Target, a TfoX N-terminal domain-containing protein from Hyphomicrobiales: MTARKPTSAAPEAETRLYAAAVAATEGCELKGATMPYTSINGNMYSFLDKNGVVAIRLGEAERVELGQIGGEPYVHESGAAMKEYMSLPSSILADGKSAAGWLTRSLAFAATLKPKATARSKKA

Starting minibinder, 85 residues: GEEEREKSREELLKRMMKFFEKQEKKNKKLAKKFKKRLEKLEKAPPKDFLAALRELTVDIMFHYPDAEGLEDLADYIDDYLRKFQ

In silico complex, binder last:
Amino acid sequence: MTARKPTSAAPEAETRLYAAAVAATEGCELKGATMPYTSINGNMYSFLDKNGVVAIRLGEAERVELGQIGGEPYVHESGAAMKEYMSLPSSILADGKSAAGWLTRSLAFAATLKPKATARSKKA
Amino acid sequence: GEEEREKSREELLKRMMKFFEKQEKKNKKLAKKFKKRLEKLEKAPPKDFLAALRELTVDIMFHYPDAEGLEDLADYIDDYLRKFQ
């Protein structure tokens, strides 16, 4: 029996699919319990929202490509668009290999961003 | 105990306020909005505090996705929630 962590507000099925996709993706580390997300060098690049939507951060070419197969610019409940984030279609999330492929591309994009100062990335 | 919970709550709220004060340099209006939400969280009944904290945390992550220190704050809040749920 796995030790329990605070669960997100997201539906259980999508939480499991997102966690599985992250686990299947080399270099990705699942973080957060309140809102599951991934980051590299202090830059977040994917998350699971309370409605079960996974969003991933991508460069322009990849955003166009994902858009052609059903991804949409991610928009918060307030109507604010999240810069560079696209929703991951539920059909892709449900297909672990496809989801991991998109997470790999998202990680690669985020790795090009300027590192953010964190306690982990700084020498004291 | 209740004393430990209250002291931990005060430390949490101070850390969150410090985060918003840092963000104020980039967007004063947004930071002011979150500071006000933090005041409401501080006054929340003990039975509602954890749920309100979870809700606020999600909104912070949506409004500050590129903020320096966001990951550290999120980790701190998650640790708090794990300890006191």

The binder's third and fourth helices and their connecting loop face the site. There the target presents a hydrophobic patch (Met35, Tyr37, Phe47, Met82), loop backbone at Ala33 and Thr34, and basic residues (Lys31, Arg57, Lys116, Arg120). Nothing here is measured: all structures and binding effects are computed. Each variant modifies the baseline, the best design so far.

## Variant 1

The binder takes arginine in place of Asp66, tyrosine in place of Glu71, glycine in place of Asp75 and asparagine in place of Asp78. The first three originals form salt bridges with target Arg57, Lys31 and Arg120; Asp78 hydrogen-bonds to target Ala33 and Thr34.

Applied to the baseline, these substitutions are predicted to strongly disfavor binding. No reliable pose emerges, plausibly because four acids disappear opposite a basic surface.

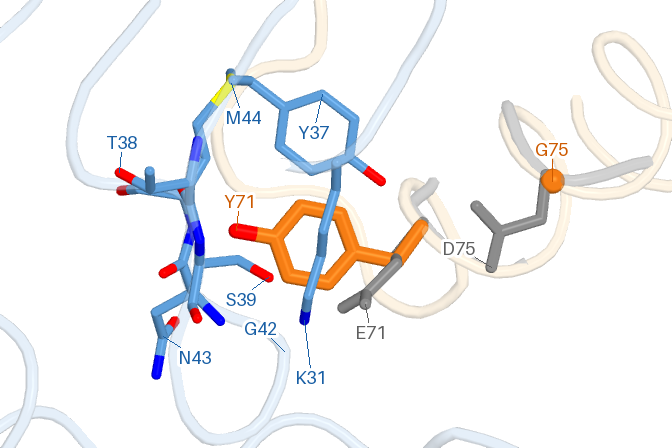
Tyrosine in place of Glu71 and glycine in place of Asp75, laid onto the earlier pose near target Lys31 and Tyr37, with old side chains gray, new ones orange and target residues blue. In every panel, a dashed line is a polar contact in that particular model; a bond that most other predictions lack is treated as absent in the text.

## Variant 2

This variant has glutamate in place of Ala51, threonine in place of Phe62, phenylalanine in place of His63 and valine in place of Leu81. Ala51 has no steady contact, Phe62 lies against the target's hydrophobic patch, His63 grazes target Ser78, and Leu81 touches target Pro6.

Predicted affinity moves upward, making this the baseline. Glu51 reaches target Thr7 and Ser8, while Val81 loses contact. Thr62 keeps much of the packing and adds a backbone hydrogen bond to target His76, which Phe63 also touches. Better fit around His76 may contribute.

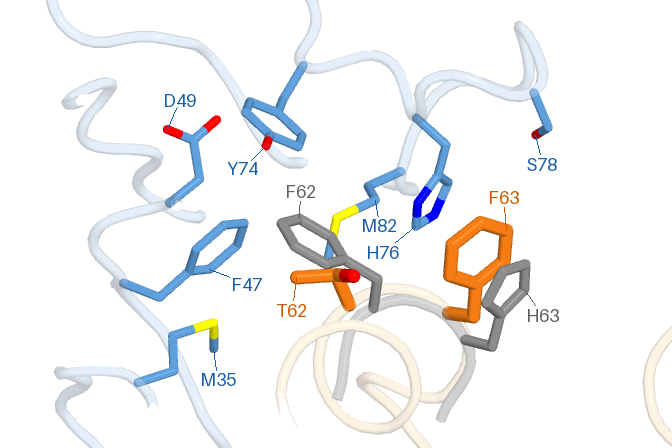
Threonine in place of Phe62 and phenylalanine in place of His63, near target Phe47 and His76.

## Variant 3

Isoleucine goes in place of Met61, which contacts target Met35 and Tyr37, and valine in place of Phe63, which contacts target His76 and Ser78.

The modelled binder grips the target far less firmly. Ile61 trades Tyr37 for target Met44, and Val63 loses Ser78. Short, branched side chains probably lack the necessary reach.

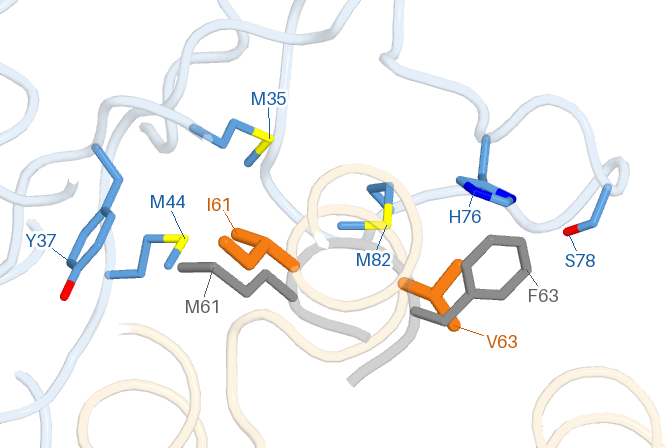
Isoleucine in place of Met61 and valine in place of Phe63, near target Tyr37 and His76.

## Variant 4

The substitutions are isoleucine in place of Val58, threonine in place of Ala67, arginine in place of Glu71 and threonine in place of Asp72. Respectively, the originals touch target Met35, graze Lys116, bond to Lys31 and Ser39, and hydrogen-bond to the Ala119 backbone.

Owing to these changes, the predicted complex weakens. Ile58 adds target Ser8 and Thr67 changes little, but Arg71 and Thr72 make only packing contacts. Binder Asp75 also leaves target Arg120 for Ala119. The lost polar pairings likely matter.

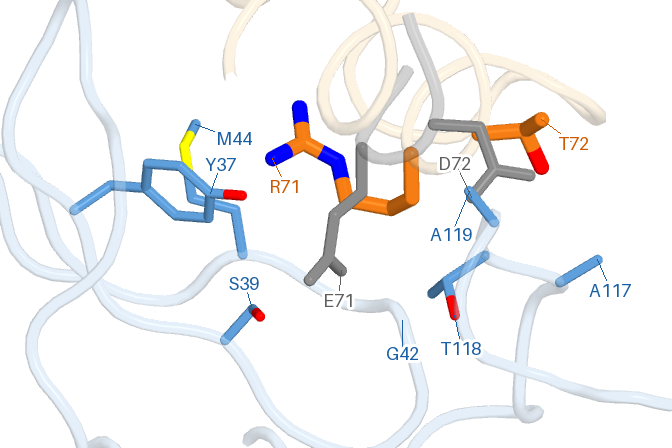
Arginine in place of Glu71 and threonine in place of Asp72, near target Ser39 and Ala119.

## Variant 5

Threonine goes in place of Phe63, which rests on target His76 and Ser78, and phenylalanine in place of Asp78, which bonds to target Ala33 and Thr34.

With these engineered in, the target is expected to find the binder a looser partner. The pose changes: Phe78 meets target Glu77 and Ser78, while Thr63 skims target residues 116–119. The old contacts may have helped set the orientation.

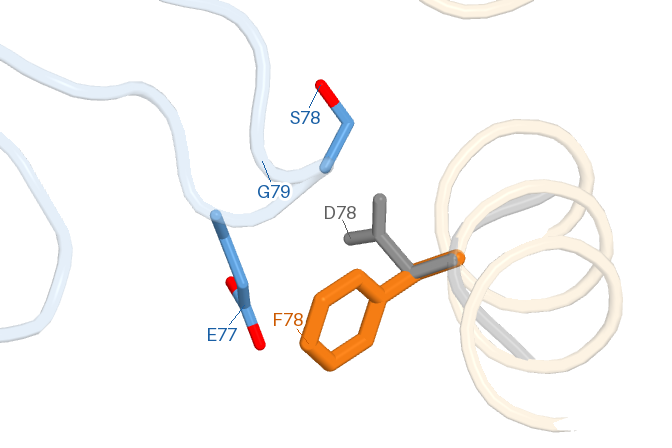
Phenylalanine in place of Asp78 near target Glu77 and Ser78, with the old binder laid onto the new pose.

## Variant 6

Aspartate goes in place of Glu55, which grazes target Ser8, and tryptophan in place of Phe63, beside target His76 and Ser78.

Once these are made, the computed interaction is strengthened, and both carry forward. Trp63 packs against His76 and hydrogen-bonds to it, something a phenyl ring cannot do. Asp55 has no lasting contact, so tryptophan is the likelier contributor, though it is not tested alone.

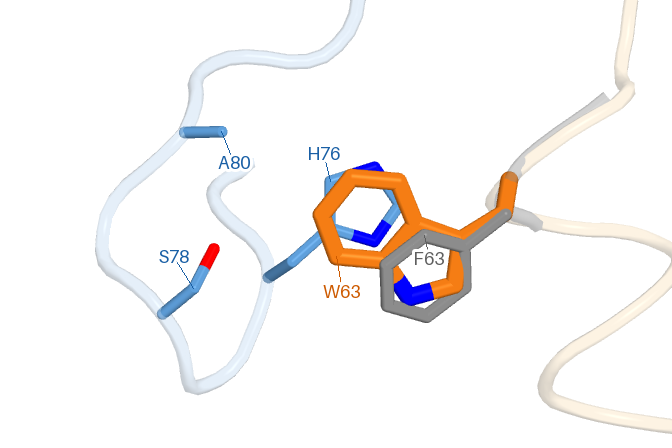
Tryptophan in place of Phe63, near target His76 and Ser78.

## Variant 7

Tryptophan goes in place of Asp55, which has no steady partner, and aspartate in place of Thr62, which touches target Met35, Phe47, His76 and Met82.

Applied to the baseline, the pair heavily disfavors predicted binding. The model finds no convincing pose. Burying a carboxylate among hydrophobic side chains is probably costly, and tryptophan's bulk may contribute.

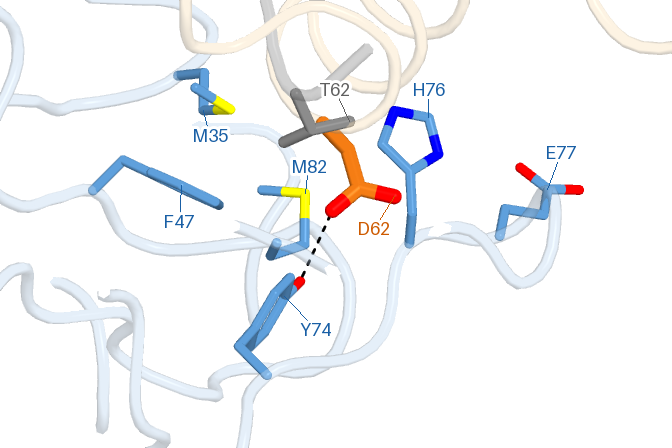
Aspartate in place of Thr62, near target Met35, Phe47 and Met82.

## Variant 8

Tryptophan goes in place of Glu71, which engages target Lys31, Tyr37 and Ser39, and phenylalanine in place of Asp72, which engages target Thr118 and Ala119.

Under these substitutions, modelled affinity moves sharply downward. The binder's placement becomes uncertain. Aromatic rings presumably cannot replace the carboxylates' salt bridge and hydrogen bonds.

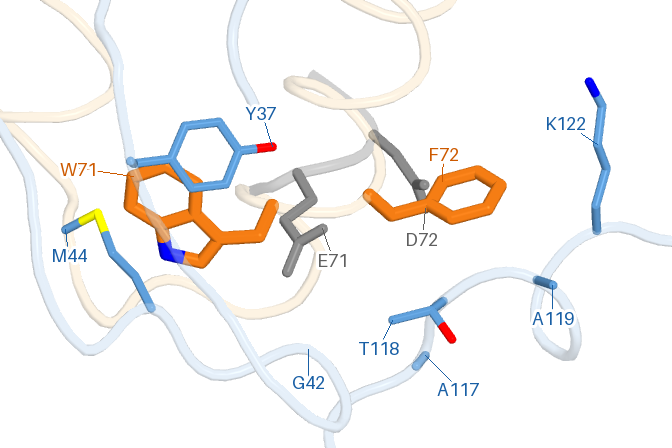
Tryptophan in place of Glu71 and phenylalanine in place of Asp72, near target Tyr37 and Ala119.

## Variant 9

Valine goes in place of Met61, which lies on target Met35 and Tyr37, and tyrosine in place of Glu71, the partner of target Lys31 and Ser39.

This yields a binder predicted to grip much less firmly. No dependable pose results. Shortening one side chain and neutralizing the other may loosen both holds around target Tyr37.

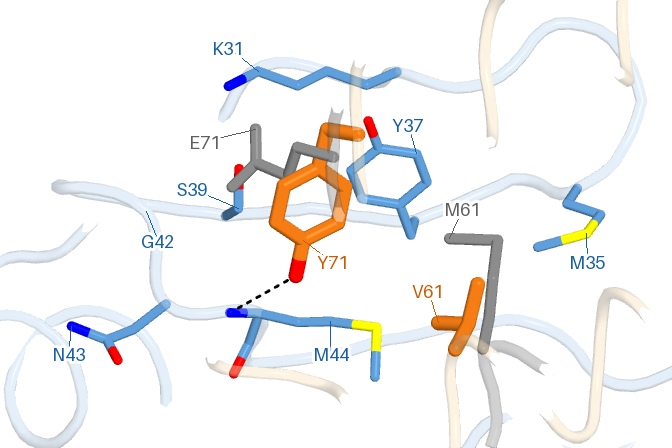
Tyrosine in place of Glu71 and valine in place of Met61, near target Lys31, Met35 and Tyr37.

## Variant 10

Alanine goes in place of Val58, which touches target Met35, and threonine in place of Asp78, which bonds to target Ala33 and Thr34.

Owing to the pair, the modelled complex weakens. The binder docks differently, with Ala58 on target Met82 and Thr78 on target Glu77 and Ser78. The resemblance to variant 5 suggests that Asp78 helps fix the orientation.

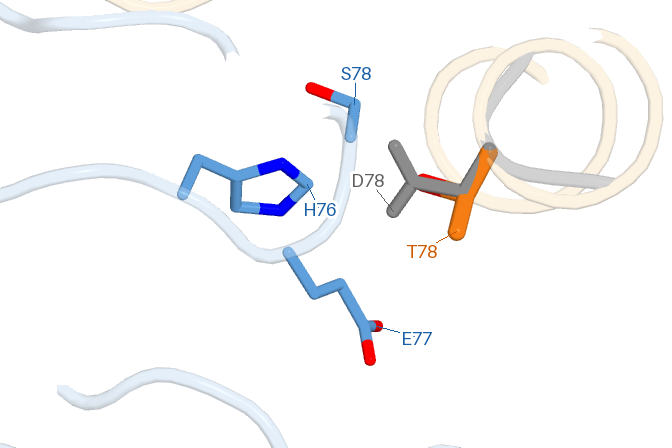
Threonine in place of Asp78 near target Glu77 and Ser78, with the old binder laid onto the new pose.

## Variant 11

Lysine goes in place of Glu71, which pairs with target Lys31, and leucine in place of Asp78, which bonds to target Ala33 and Thr34.

The target is expected to find this binder a far looser partner. No pose is trustworthy. Lysine would likely repel Lys31, and leucine's side chain cannot hydrogen-bond.

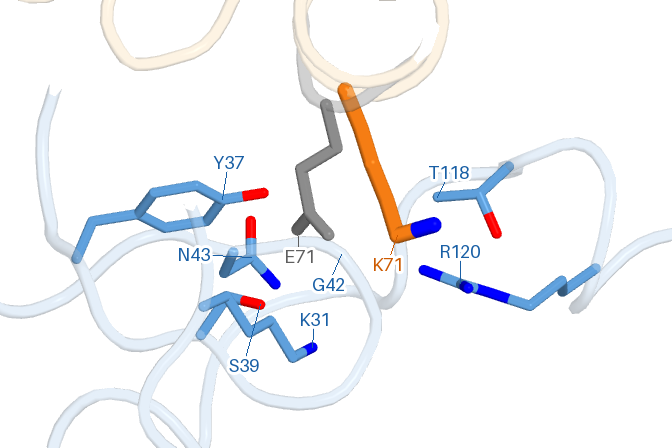
Lysine in place of Glu71, laid onto the earlier pose near target Lys31 and Ser39.

## Variant 12

This variant has isoleucine in place of Val58, phenylalanine in place of Thr62, leucine in place of Trp63 and isoleucine in place of Pro65. Val58 touches target Met35, Thr62 and Trp63 bond to target His76, and Pro65 touches target Met82.

Once these are made, the predicted interaction is undermined. Phe62 and Ile65 spread across more of the hydrophobic patch, but Ile58 leaves Met35 and both His76 bonds vanish. Broader packing apparently does not compensate.

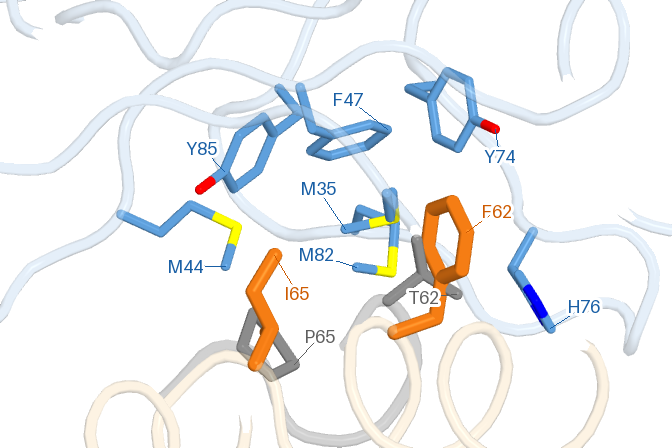
Phenylalanine in place of Thr62 and isoleucine in place of Pro65, near target Phe47, His76 and Met82.

## Variant 13

Leucine goes in place of Arg54, which rests against target Thr34, and valine in place of Asp78, which bonds to target Ala33 and Thr34.

Applied to the baseline, these are computed to strongly disfavor binding. The binder finds no settled position. Nonpolar side chains probably suit this loop's exposed backbone poorly.

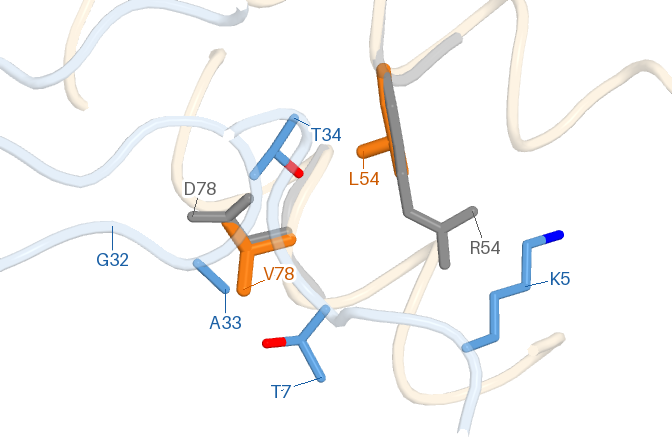
Valine in place of Asp78 and leucine in place of Arg54, laid onto the earlier pose near target Ala33 and Thr34.

## Variant 14

Alanine goes in place of Trp63, which packs against and bonds to target His76, and leucine in place of Val81, which grazes target Thr34.

Predicted affinity moves downward. Leu81 remains peripheral, and Ala63 still touches His76, bonding through its backbone. Binder Asp59 gains a salt bridge to target Lys50 but approaches the like-charged target Glu77. Losing the large ring is a plausible cause.

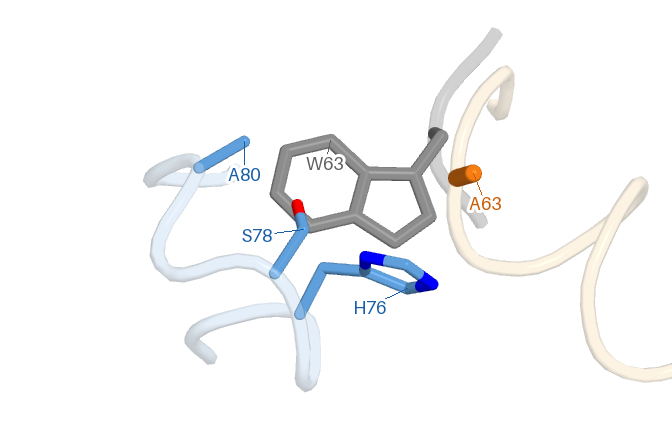
Alanine in place of Trp63, near target His76 and Ser78.

## Variant 15

The substitutions are glutamate in place of Asp55, phenylalanine in place of Thr62, histidine in place of Pro65 and glutamate in place of Asp66. Asp55 has no steady partner, Thr62 and Pro65 meet the hydrophobic patch, and Asp66 pairs with target Arg57 and Lys116.

The modelled binder grips far less firmly. The pose shifts: His65 takes over Arg57, Glu66 loses its salt bridges, Phe62 misses target Met35, and binder Trp63 leaves target His76. The altered loop may displace its neighbors.

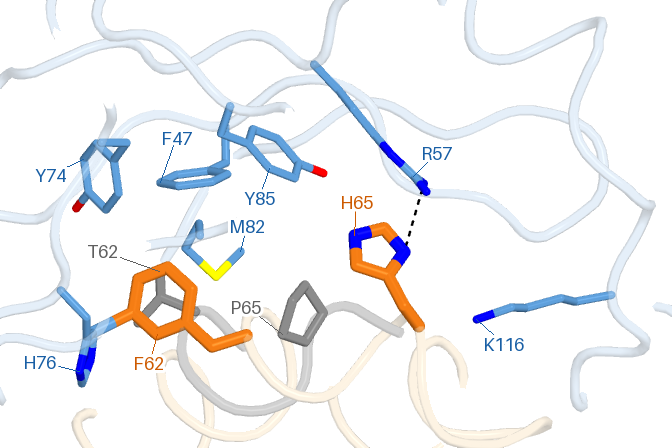
Phenylalanine in place of Thr62 and histidine in place of Pro65, near target Phe47 and Arg57.

## Variant 16

Phenylalanine goes in place of Thr62 and leucine in place of Trp63; both originals hydrogen-bond to target His76.

Owing to these, the computed complex weakens. Phe62 keeps the hydrophobic contacts, but both bonds disappear and Leu63 only skims target Ser78 and Ala80. Binder Thr57 and Glu71 also lose packing. As in variant 12, this pair seems to fit His76 less well.

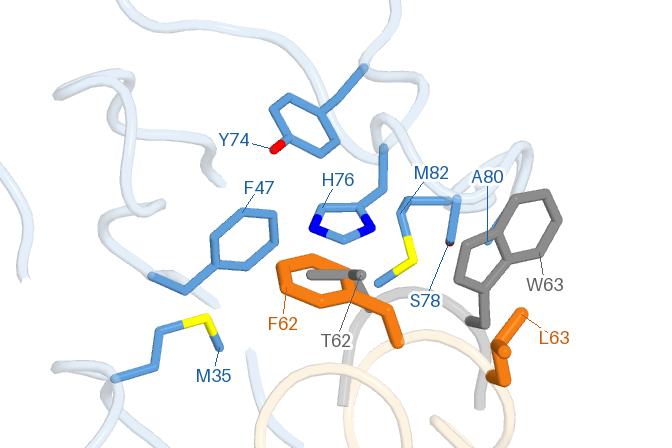
Phenylalanine in place of Thr62 and leucine in place of Trp63, near target Met35 and His76.

## Variant 17

Proline goes in place of Val58, which touches target Met35, and leucine in place of Asp75, which pairs with target Arg120.

The target is expected to find this binder a tighter partner, so it becomes the baseline. Pro58 covers target Thr34 as well as Met35. Leu75 packs against Arg120, whose salt bridge passes to binder Asp79. Binder Arg54 and Glu71 gain hydrogen bonds to target Ala33 and Tyr37, while Trp63 and Asp78 lose theirs to target His76 and Thr34. Added packing with the charge pairing preserved may explain the gain.

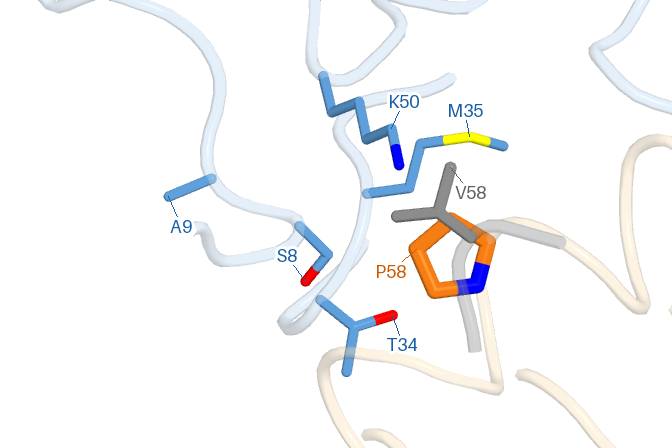
Proline in place of Val58, near target Thr34 and Met35.

## Variant 18

This variant has isoleucine in place of Met61, histidine in place of Pro65, glutamate in place of Asp66 and leucine in place of Val81. Respectively, the originals contact target Met35 and Tyr37, Met82, Arg57, and Ala33.

Once these are made, the predicted interaction is severely undermined. Ile61 again loses Tyr37, and His65 adds target Met44. Glu66 keeps Arg57 but nears target Glu84, while binder Arg54, Leu81 and Arg82 lose Ala33. Lost packing and charge repulsion could both contribute.

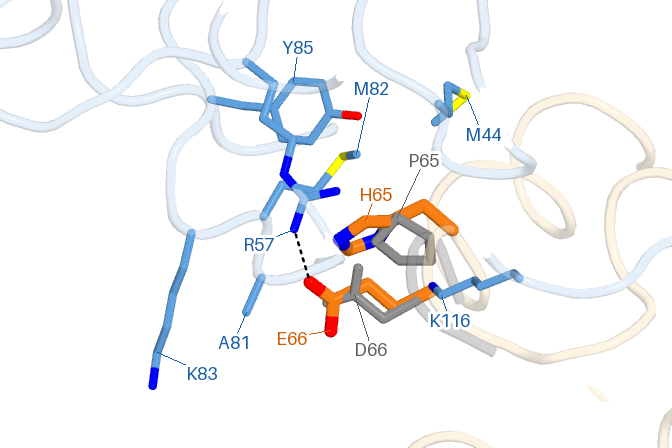
Histidine in place of Pro65 and glutamate in place of Asp66, near target Arg57 and Met82.

## The final design

Variant 17 is the overall best, with a confidently modelled interface and far better predicted binding than the start. It retains Glu51, Asp55, Pro58, Thr62, Trp63, Leu75 and Val81.

Final sequence: GEEEREKSREELLKRMMKFFEKQEKKNKKLAKKFKKRLEKLEKAPPKDFLEALRDLTPDIMTWYPDAEGLEDLALYIDDYVRKFQ

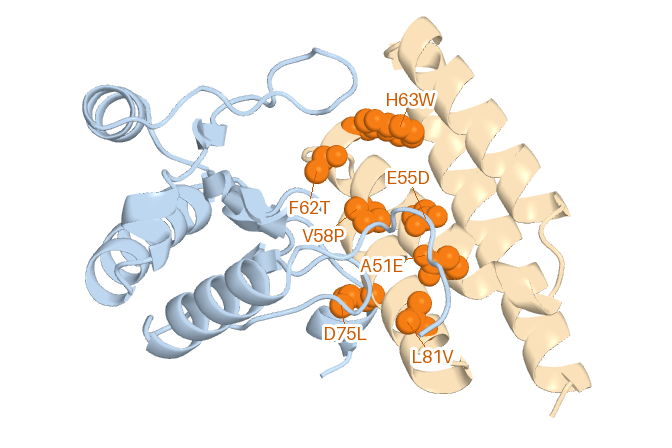
The final complex, with the target pale blue, the binder pale orange and side chains that differ from the start as orange spheres.

## What this target wants

Substitutions always come in groups here, so individual preferences are inferred. Against the target's hydrophobic patch, the predictions favor compact Pro58, long flexible Met61, small uncharged Thr62 and Pro65 on the binder. They favor a large aromatic at binder position 63, although Trp63 is not a steady contact in the final model.

Around this core, they favor binder carboxylates: Asp66 for target Arg57, Glu71 for target Lys31, Tyr37 and Ser39, and Asp72 and Asp78 for the backbone of target Ala119 and Ala33. Binder position 75 can be leucine, with Asp79 pairing with target Arg120.

The predictions argue against shortening or branching binder Met61, putting charge or bulk at position 62, replacing Pro65, lengthening Asp66, or giving up the acids at 71, 72 and 78.